Designing a minibinder against an ImmA/IrrE family metallo-endopeptidase

The starting design is a 71-residue minibinder that lays two strands and a helix against an ImmA/IrrE family metallo-endopeptidase from Lentilactobacillus hilgardii. All structures and binding effects described here come from computation rather than measurement.

Target: MNVLEDLERKYPELHFEICHLPCQLKGLTDGNYIYLSDTLDPKTLLQTAYEEVEHALLTAGDILDTKDIGNKKQEVKARDRGHQKLITLDGLIYCANHWFSADETADHFGVTVEYLYQALGIWRQKKGLEFNWDSYHFDLSQSYDIKIKRYD

Starting design: MIKAIEDKNGIIVYVDENNNLVGGFDPKKKIGVLMLPGREKVINVESEEEMEELLRFVLRARREYRKKLAQ

Structure prediction before any mutation:
């Protein structure tokens, strides 16, 4: 089973290599080439790959995003976009409709519980504490509690 | 091949054989900077040797991909 299969299919122009990386790096994006450490477990590999893809996208084709963005803001943007693309709102709805616990939800996405909570924090920053999306009401006001209900 | 140049503050600057900046290392803060297309990557680095290992990895990888493109 290849945890990178979806990314390779979605981004055929990107080249992924799992290899030894110096300096204890988990990942490194150099243009269209993405290197991922061969020391990573499957969850960390997936999480790292999604972030490194965002570095490639930010530097490859979005002139407005890279023109005057400071290096630290680029790192935060890549991190945030990676979390959001991996922990999707549709996926959260699926987990809520199946009454998954936090652990079961993290397992569904192939991530750690810590990564899931980080992603929920990012969604909170981007969408607010409560919001409606795709016929569901999301209540993210509690840091460790996900409440999603159909409102129609 | 990389060349290391130490500035007056003890910061080490790395250039390639064409004098293009490829990175830097602050031995006091143990922070390396790697020059990448469209960005700089800040990395925790313990020593000059470790930073040079990273630079050699990147330069070798770029050279290998140029060979593939020339085919």
């Amino acid at each position: 089973m290849n945890v990178l299969e979806d990314l390779e299919r979605k981004y055929p122009e990107l080249h992924f290599e799992i290899c030894h990386l110096p300096c204890q790096l988990k990942g490194l994006t150099d243009g269209n080439y993405i290197y991922l450490s061969d020391t990573l477990d499957p969850k960390t590999l997936l999480q790292t790959a999604y972030e490194e893809v965002e570095h490639a996208l930010l530097t490859a084709g979005d002139i407005l995003d890279t023109k005057d963005i400071g290096n630290k803001k680029q790192e935060v943007k890549a991190r945030d976009r990676g979390h959001q693309k991996l922990i999707t709102l549709d996926g959260l709805i699926y987990c809520a409709n199946h009454w998954f616990s936090a652990d079961e939800t993290a397992d569904h996405f192939g991530v750690t519980v810590e990564y899931l909570y980080q992603a929920l924090g990012i969604w909170r920053q981007k969408k607010g504490l409560e919001f409606n999306w795709d016929s569901y009401h999301f209540d993210l006001s509690q840091s460790y509690d996900i409440k999603i209900k159909r409102y129609d | 091949m990389i060349k290391a140049i130490e500035d007056k503050n003890g910061i080490i600057v790395y250039v390639d054989e064409n004098n293009n900046l490829v990175g830097g290392f602050d031995p006091k803060k143990k922070i390396g900077v790697l020059m990448l297309p469209g960005r700089e990557k800040v990395i925790n680095v313990e020593s000059e040797e470790e930073m040079e290992e990273l630079l050699r990895f990147v330069l070798r990888a770029r050279r290998e991909y140029r060979k593939k493109l020339a085919q």

On the binder's strands, Leu34, Leu36 and Lys41 rest against target Leu28, and Ile43 against target Leu25. Binder Arg39 lies along target His55 and Thr59, hydrogen-bonds to the Thr29 backbone and forms a salt bridge with Glu75. From the binder's helix, Leu54 covers target Pro22 and Cys23, while Phe57 nestles among target Cys19, Leu21, Pro22, Leu28 and Tyr35. Each variant mutates the running best, initially this design, and is compared with it.

Glu40Gln/Ile43Leu is predicted to bind about equally well and is not kept. Position 40 loses its backbone hydrogen bond to target Asn71, while Leu43 holds target Leu25 and adds Cys23. The loss and gain may offset each other, or both may be minor.

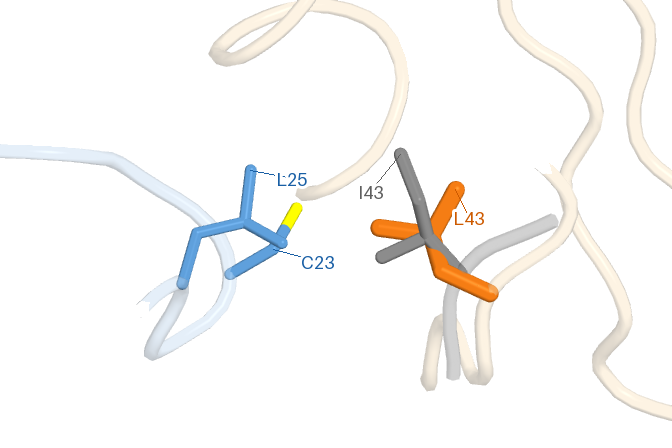
Ile43Leu beside target Cys23 and Leu25, with the old side chain gray, the new one orange and target residues blue. Throughout, dashed lines are the polar contacts of just the one model drawn; the text goes by what most predictions agree on, which may be fewer bonds.

Leu36Tyr/Arg39Ser is predicted to bind far worse. The complex cannot be modelled reliably, so its contacts are unknown. Serine is too short to replace arginine's reach to target Glu75, and tyrosine may crowd the space beside target Leu28 and Asp30.

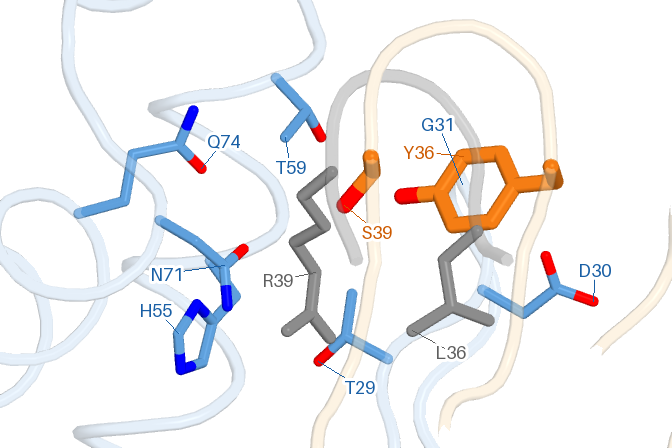
Leu36Tyr/Arg39Ser, laid onto the earlier pose, near target Thr29, Asp30, His55 and Thr59.

With Ile43Phe/Phe57Tyr, predicted binding is much worse. Phe43 touches target Cys23 and Leu25, but Tyr57 keeps only Cys19 from the pocket that phenylalanine filled. The added hydroxyl may suit this largely nonpolar site poorly, though the bulkier Phe43 could contribute.

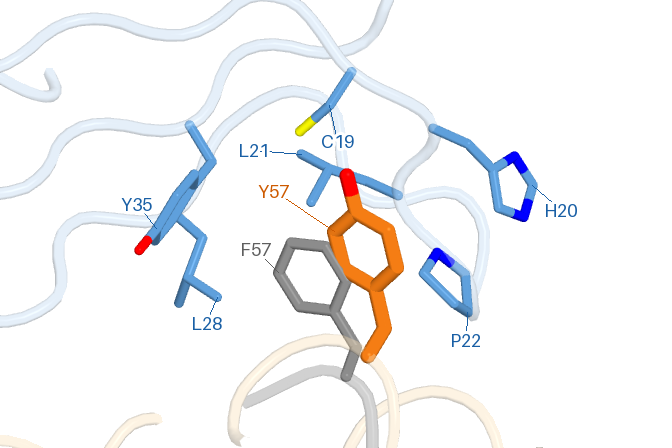
Phe57Tyr with target Cys19, Leu21, Pro22, Leu28 and Tyr35.

Arg39Lys/Glu53Asn is also predicted to bind far worse. Lys39 stays positive but loses the bonds to target Thr29 and Glu75, and on the helix Asn53 only grazes target Pro22, where glutamate sat firmly. Charge alone seems insufficient at position 39: arginine's broad guanidinium group can bridge partners that lysine's single amine cannot.

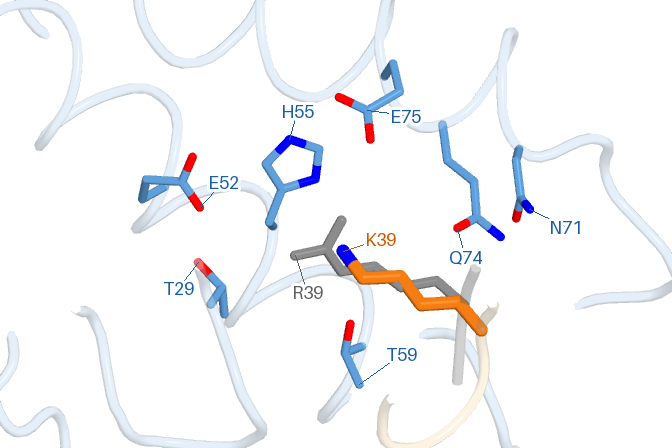
Arg39Lys with target Thr29, His55, Thr59 and Glu75.

For Phe57Asp/Tyr65Ile, the prediction is much worse binding, with no dependable arrangement of the complex. Aspartate would bring a charge to a hydrophobic pocket, and isoleucine removes the ring that lay against target Tyr33. Either could be costly.

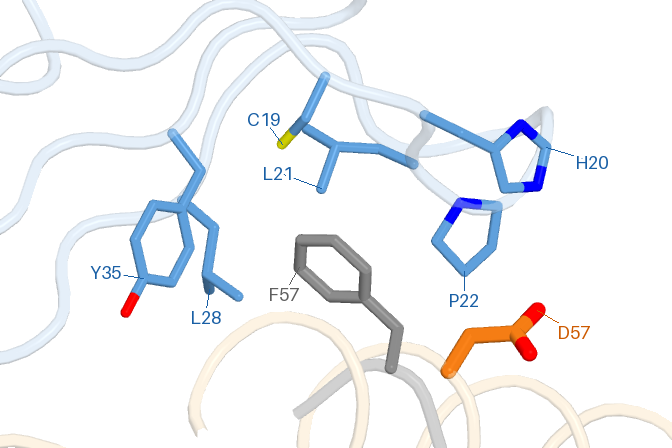
Phe57Asp with target Cys19, Leu21, Pro22 and Tyr35.

Ala61Arg/Tyr65Arg is predicted to bind better and becomes the running best. On the helix, Ala61 hardly reached target Tyr35, whereas Arg61 lies against it and forms a salt bridge with Glu17. Arg65 preserves the contact with target Tyr33, adding a salt bridge to Asp30 and a hydrogen bond to Tyr35. Arginine plausibly suits this patch because it can both lie along aromatic rings and pair with acids, though the two mutations' shares are unknown.

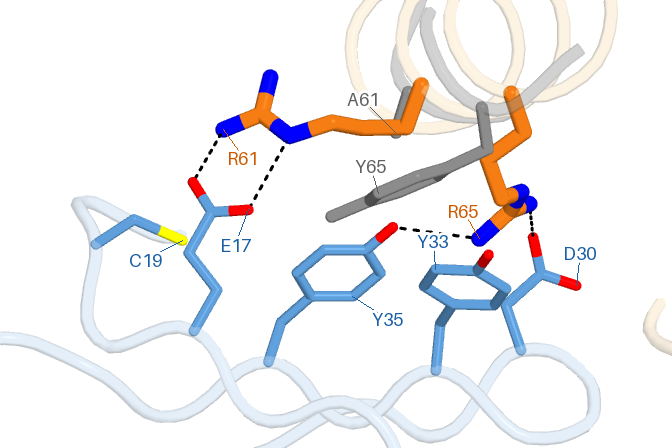
Ala61Arg/Tyr65Arg with target Glu17, Asp30, Tyr33 and Tyr35.

Leu36Val/Pro37Ala is predicted to bind worse. The smaller side chains merely brush the target's Leu28 to Gly31 stretch, and binder Arg39 loses its hydrogen bond to Thr29. Leucine and the loop proline may help position that arginine.

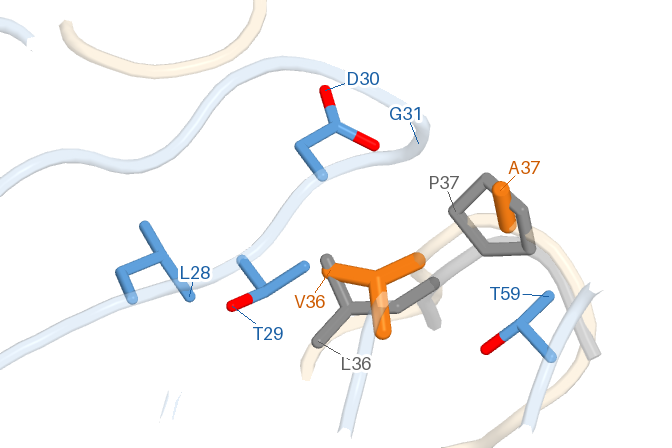
Leu36Val/Pro37Ala with target Leu28, Thr29, Asp30 and Gly31.

Leu36Ala/Glu53His gives far worse predicted binding and no trustworthy model of the complex. Alanine would leave a gap beside target Leu28 and Asp30, while histidine changes the surface facing target Pro22. Their effects cannot be separated.

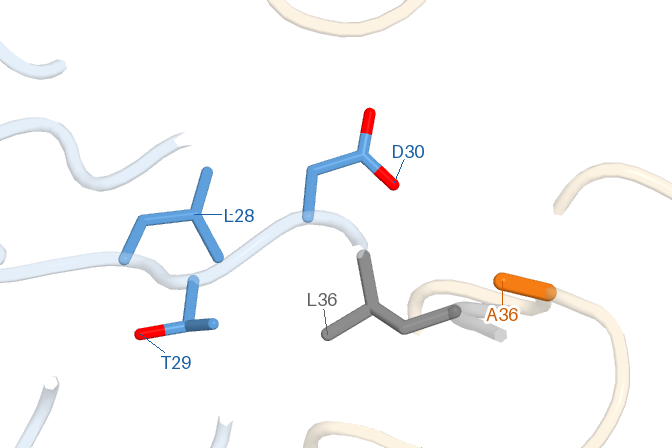
Leu36Ala, laid onto the earlier pose, with target Leu28, Thr29 and Asp30.

Lys41Arg/Arg61Phe is expected to bind worse. Arg41 trades contact with target Leu28 for a hydrogen bond to the Gly27 backbone. Phe61 still touches target Glu17 and Tyr35 but cannot form a salt bridge, and binder Arg39 lets go of Thr29. These lost polar interactions probably outweigh the new one.

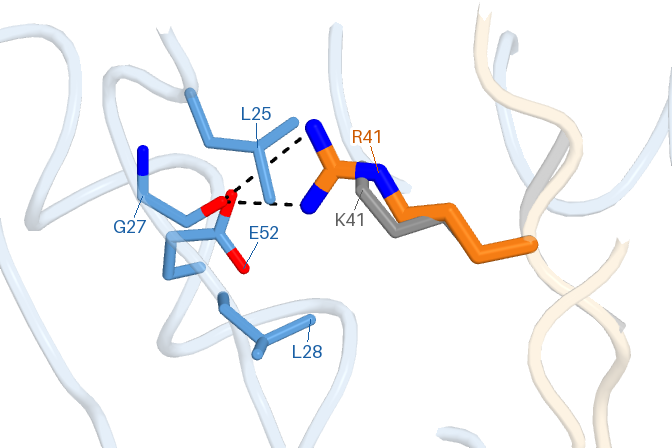
Lys41Arg with target Leu25, Gly27 and Leu28.

Val33Lys/Met51Phe is predicted to bind better and is carried forward as the running best, along with Arg61 and Arg65. Strand position 33 has no persistent target contact before or after, and on the helix Phe51 adds only a glancing touch of target Cys23. The contacts do not explain the gain.

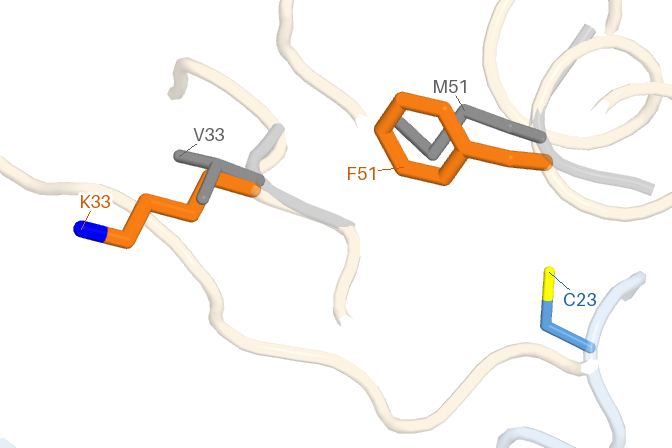
Val33Lys/Met51Phe, with target Cys23.

Predicted binding is worse for Leu54Val/Phe57Ile. Val54 retains leucine's partners, target Pro22, Cys23 and Leu25, but Ile57 reaches only Pro22, giving up Cys19, Leu21 and Tyr35. A new hydrogen bond from binder Glu53 to target His20 does not compensate. The pocket seems to need phenylalanine's size and shape as well as its hydrophobicity.

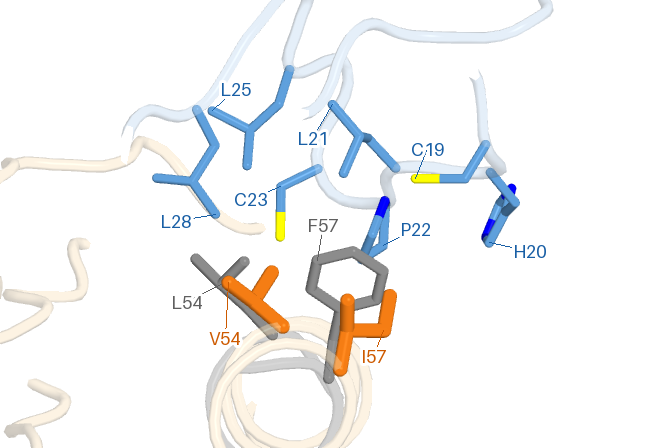
Leu54Val/Phe57Ile with target Cys19, Leu21, Pro22, Cys23 and Leu25.

Arg39Phe/Ile43Val is predicted to bind far worse. Phe39 abandons arginine's polar network for target Leu28 and Asp30, and binder Leu34 and Leu36 lose their hold there. Val43 scarcely reaches target Leu25. The ring appears to displace its neighbors from the target.

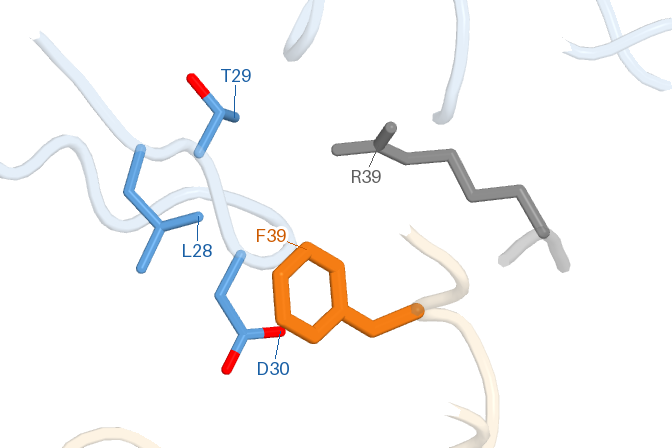
Arg39Phe with target Leu28, Thr29 and Asp30, the old binder laid onto the new pose.

Ile2Leu/Asn20Lys leaves predicted binding essentially unchanged and is set aside. Both positions lie in binder loops with no lasting target contact in either form, which fits the result.

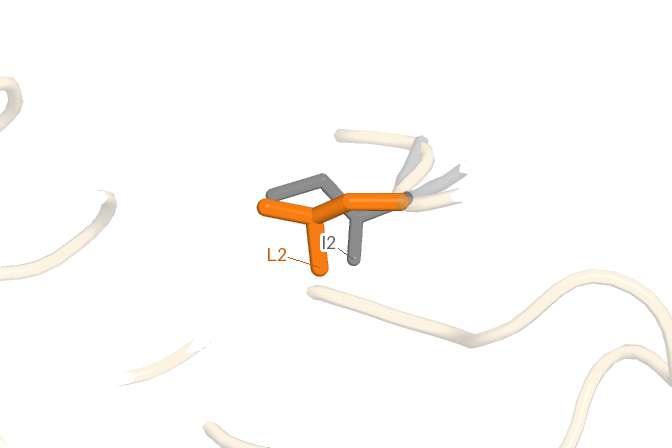
Ile2Leu, with no target residue close enough to draw.

Pro37Lys/Arg39Leu is predicted to bind worse. Lys37 leaves target Asp30 and Gly31, and Leu39 touches only Asp30. Binder Leu34 and Leu36 again disengage, reinforcing the impression that Arg39 helps seat the strands.

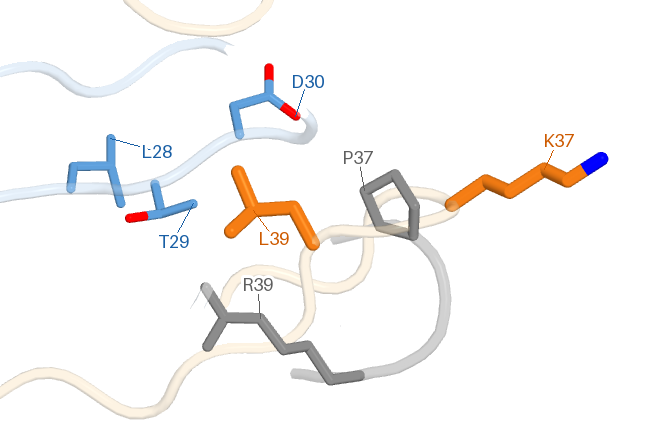
Pro37Lys/Arg39Leu with target Leu28, Thr29 and Asp30, the old binder laid onto the new pose.

Phe25Tyr/Ile43Val is predicted to bind about the same, so the running best stands. Binder position 25 makes no regular target contact, and Val43 still meets target Leu25, although binder Lys41 slips off Leu25 and Leu28. Valine is apparently tolerated here, pointing to Arg39Phe as the main liability in Arg39Phe/Ile43Val.

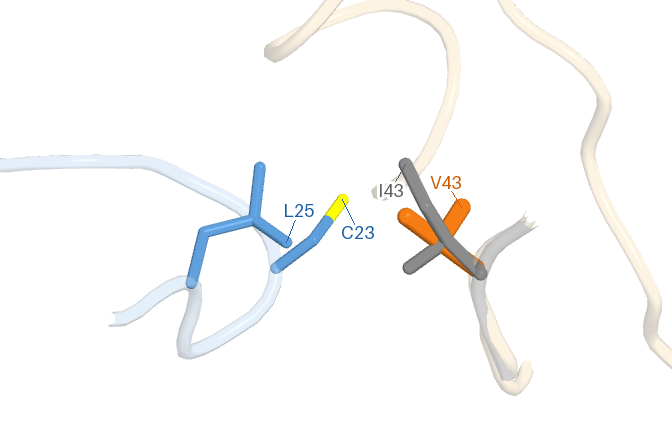
Ile43Val with target Cys23 and Leu25.

With Leu54Tyr/Arg65Trp, the design is predicted to bind much worse. Tyr54 extends to target Leu28, while binder Leu34 and Lys41 lose it, suggesting crowding. Trp65 keeps target Tyr33 and Tyr35 and adds His15, but forfeits the Asp30 salt bridge. Larger side chains need not make a better fit.

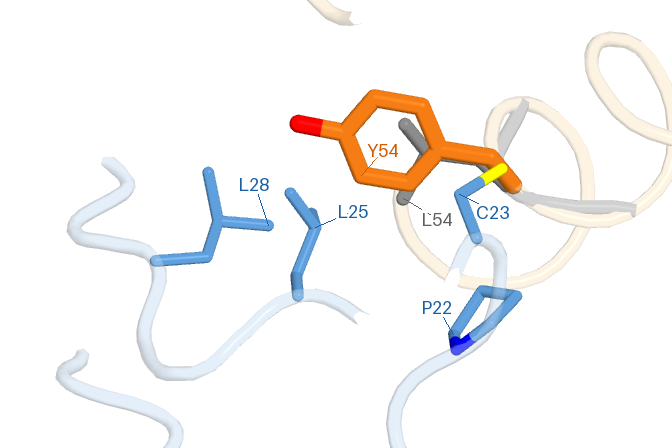
Leu54Tyr with target Pro22, Cys23, Leu25 and Leu28.

Leu36Ala/Arg65Tyr is predicted to bind worse. Ala36 no longer reaches target Leu28, and Tyr65 keeps Tyr33 without the bonds to Asp30 and Tyr35. Binder Arg39 and Glu40 also lose their hydrogen bonds to target Thr29 and Asn71, so both strands and helix seem to loosen.

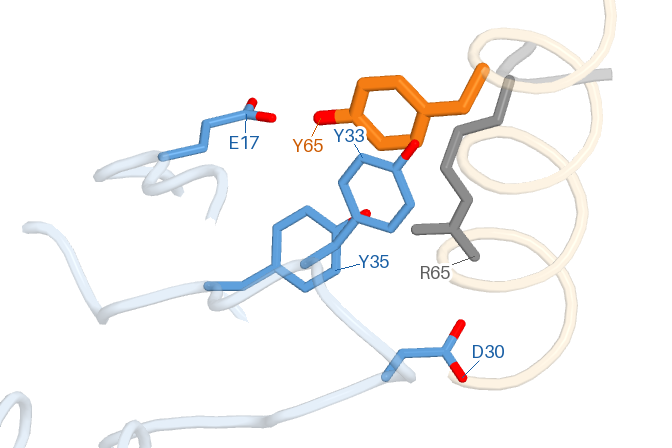
Arg65Tyr with target Glu17, Asp30, Tyr33 and Tyr35.

The best design overall is Val33Lys/Met51Phe/Ala61Arg/Tyr65Arg. It is predicted to bind far better than the starting design, and its interface is modelled with confidence.

Final design: MIKAIEDKNGIIVYVDENNNLVGGFDPKKKIGKLMLPGREKVINVESEEEFEELLRFVLRRRRERRKKLAQ

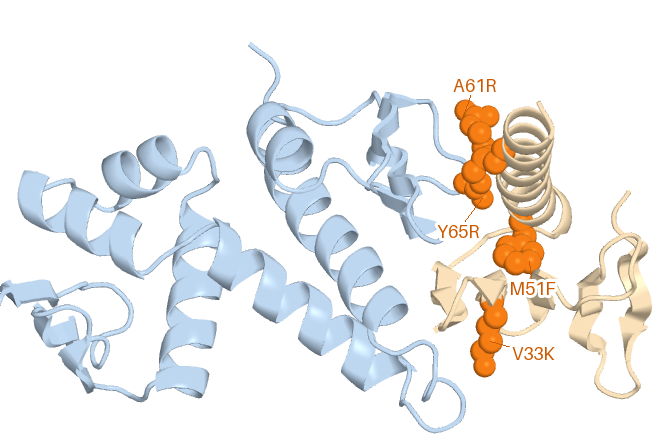
The final complex, target pale blue and binder pale orange, with side chains that differ from the start as orange spheres.

Because mutations came in pairs, preferences at single positions remain inferences. The predictions favor arginine at binder position 39, linking target Thr29 and Glu75, with Leu36 and Pro37 seated on the target's Leu28 to Gly31 stretch. They favor phenylalanine at 57 and a moderate aliphatic side chain such as leucine at 54 for the hydrophobic surface around target Pro22. Arginines at 61 and 65 suit the patch of target Glu17, Asp30, Tyr33 and Tyr35. Position 43 accepts leucine or valine as well as isoleucine, and Lys33 with Phe51 is favored for reasons that remain unclear. The predictions argue against replacing Arg39 or Phe57 even with close relatives, shrinking or enlarging Leu36, crowding position 54, and exchanging the arginines at 61 and 65 for aromatic rings.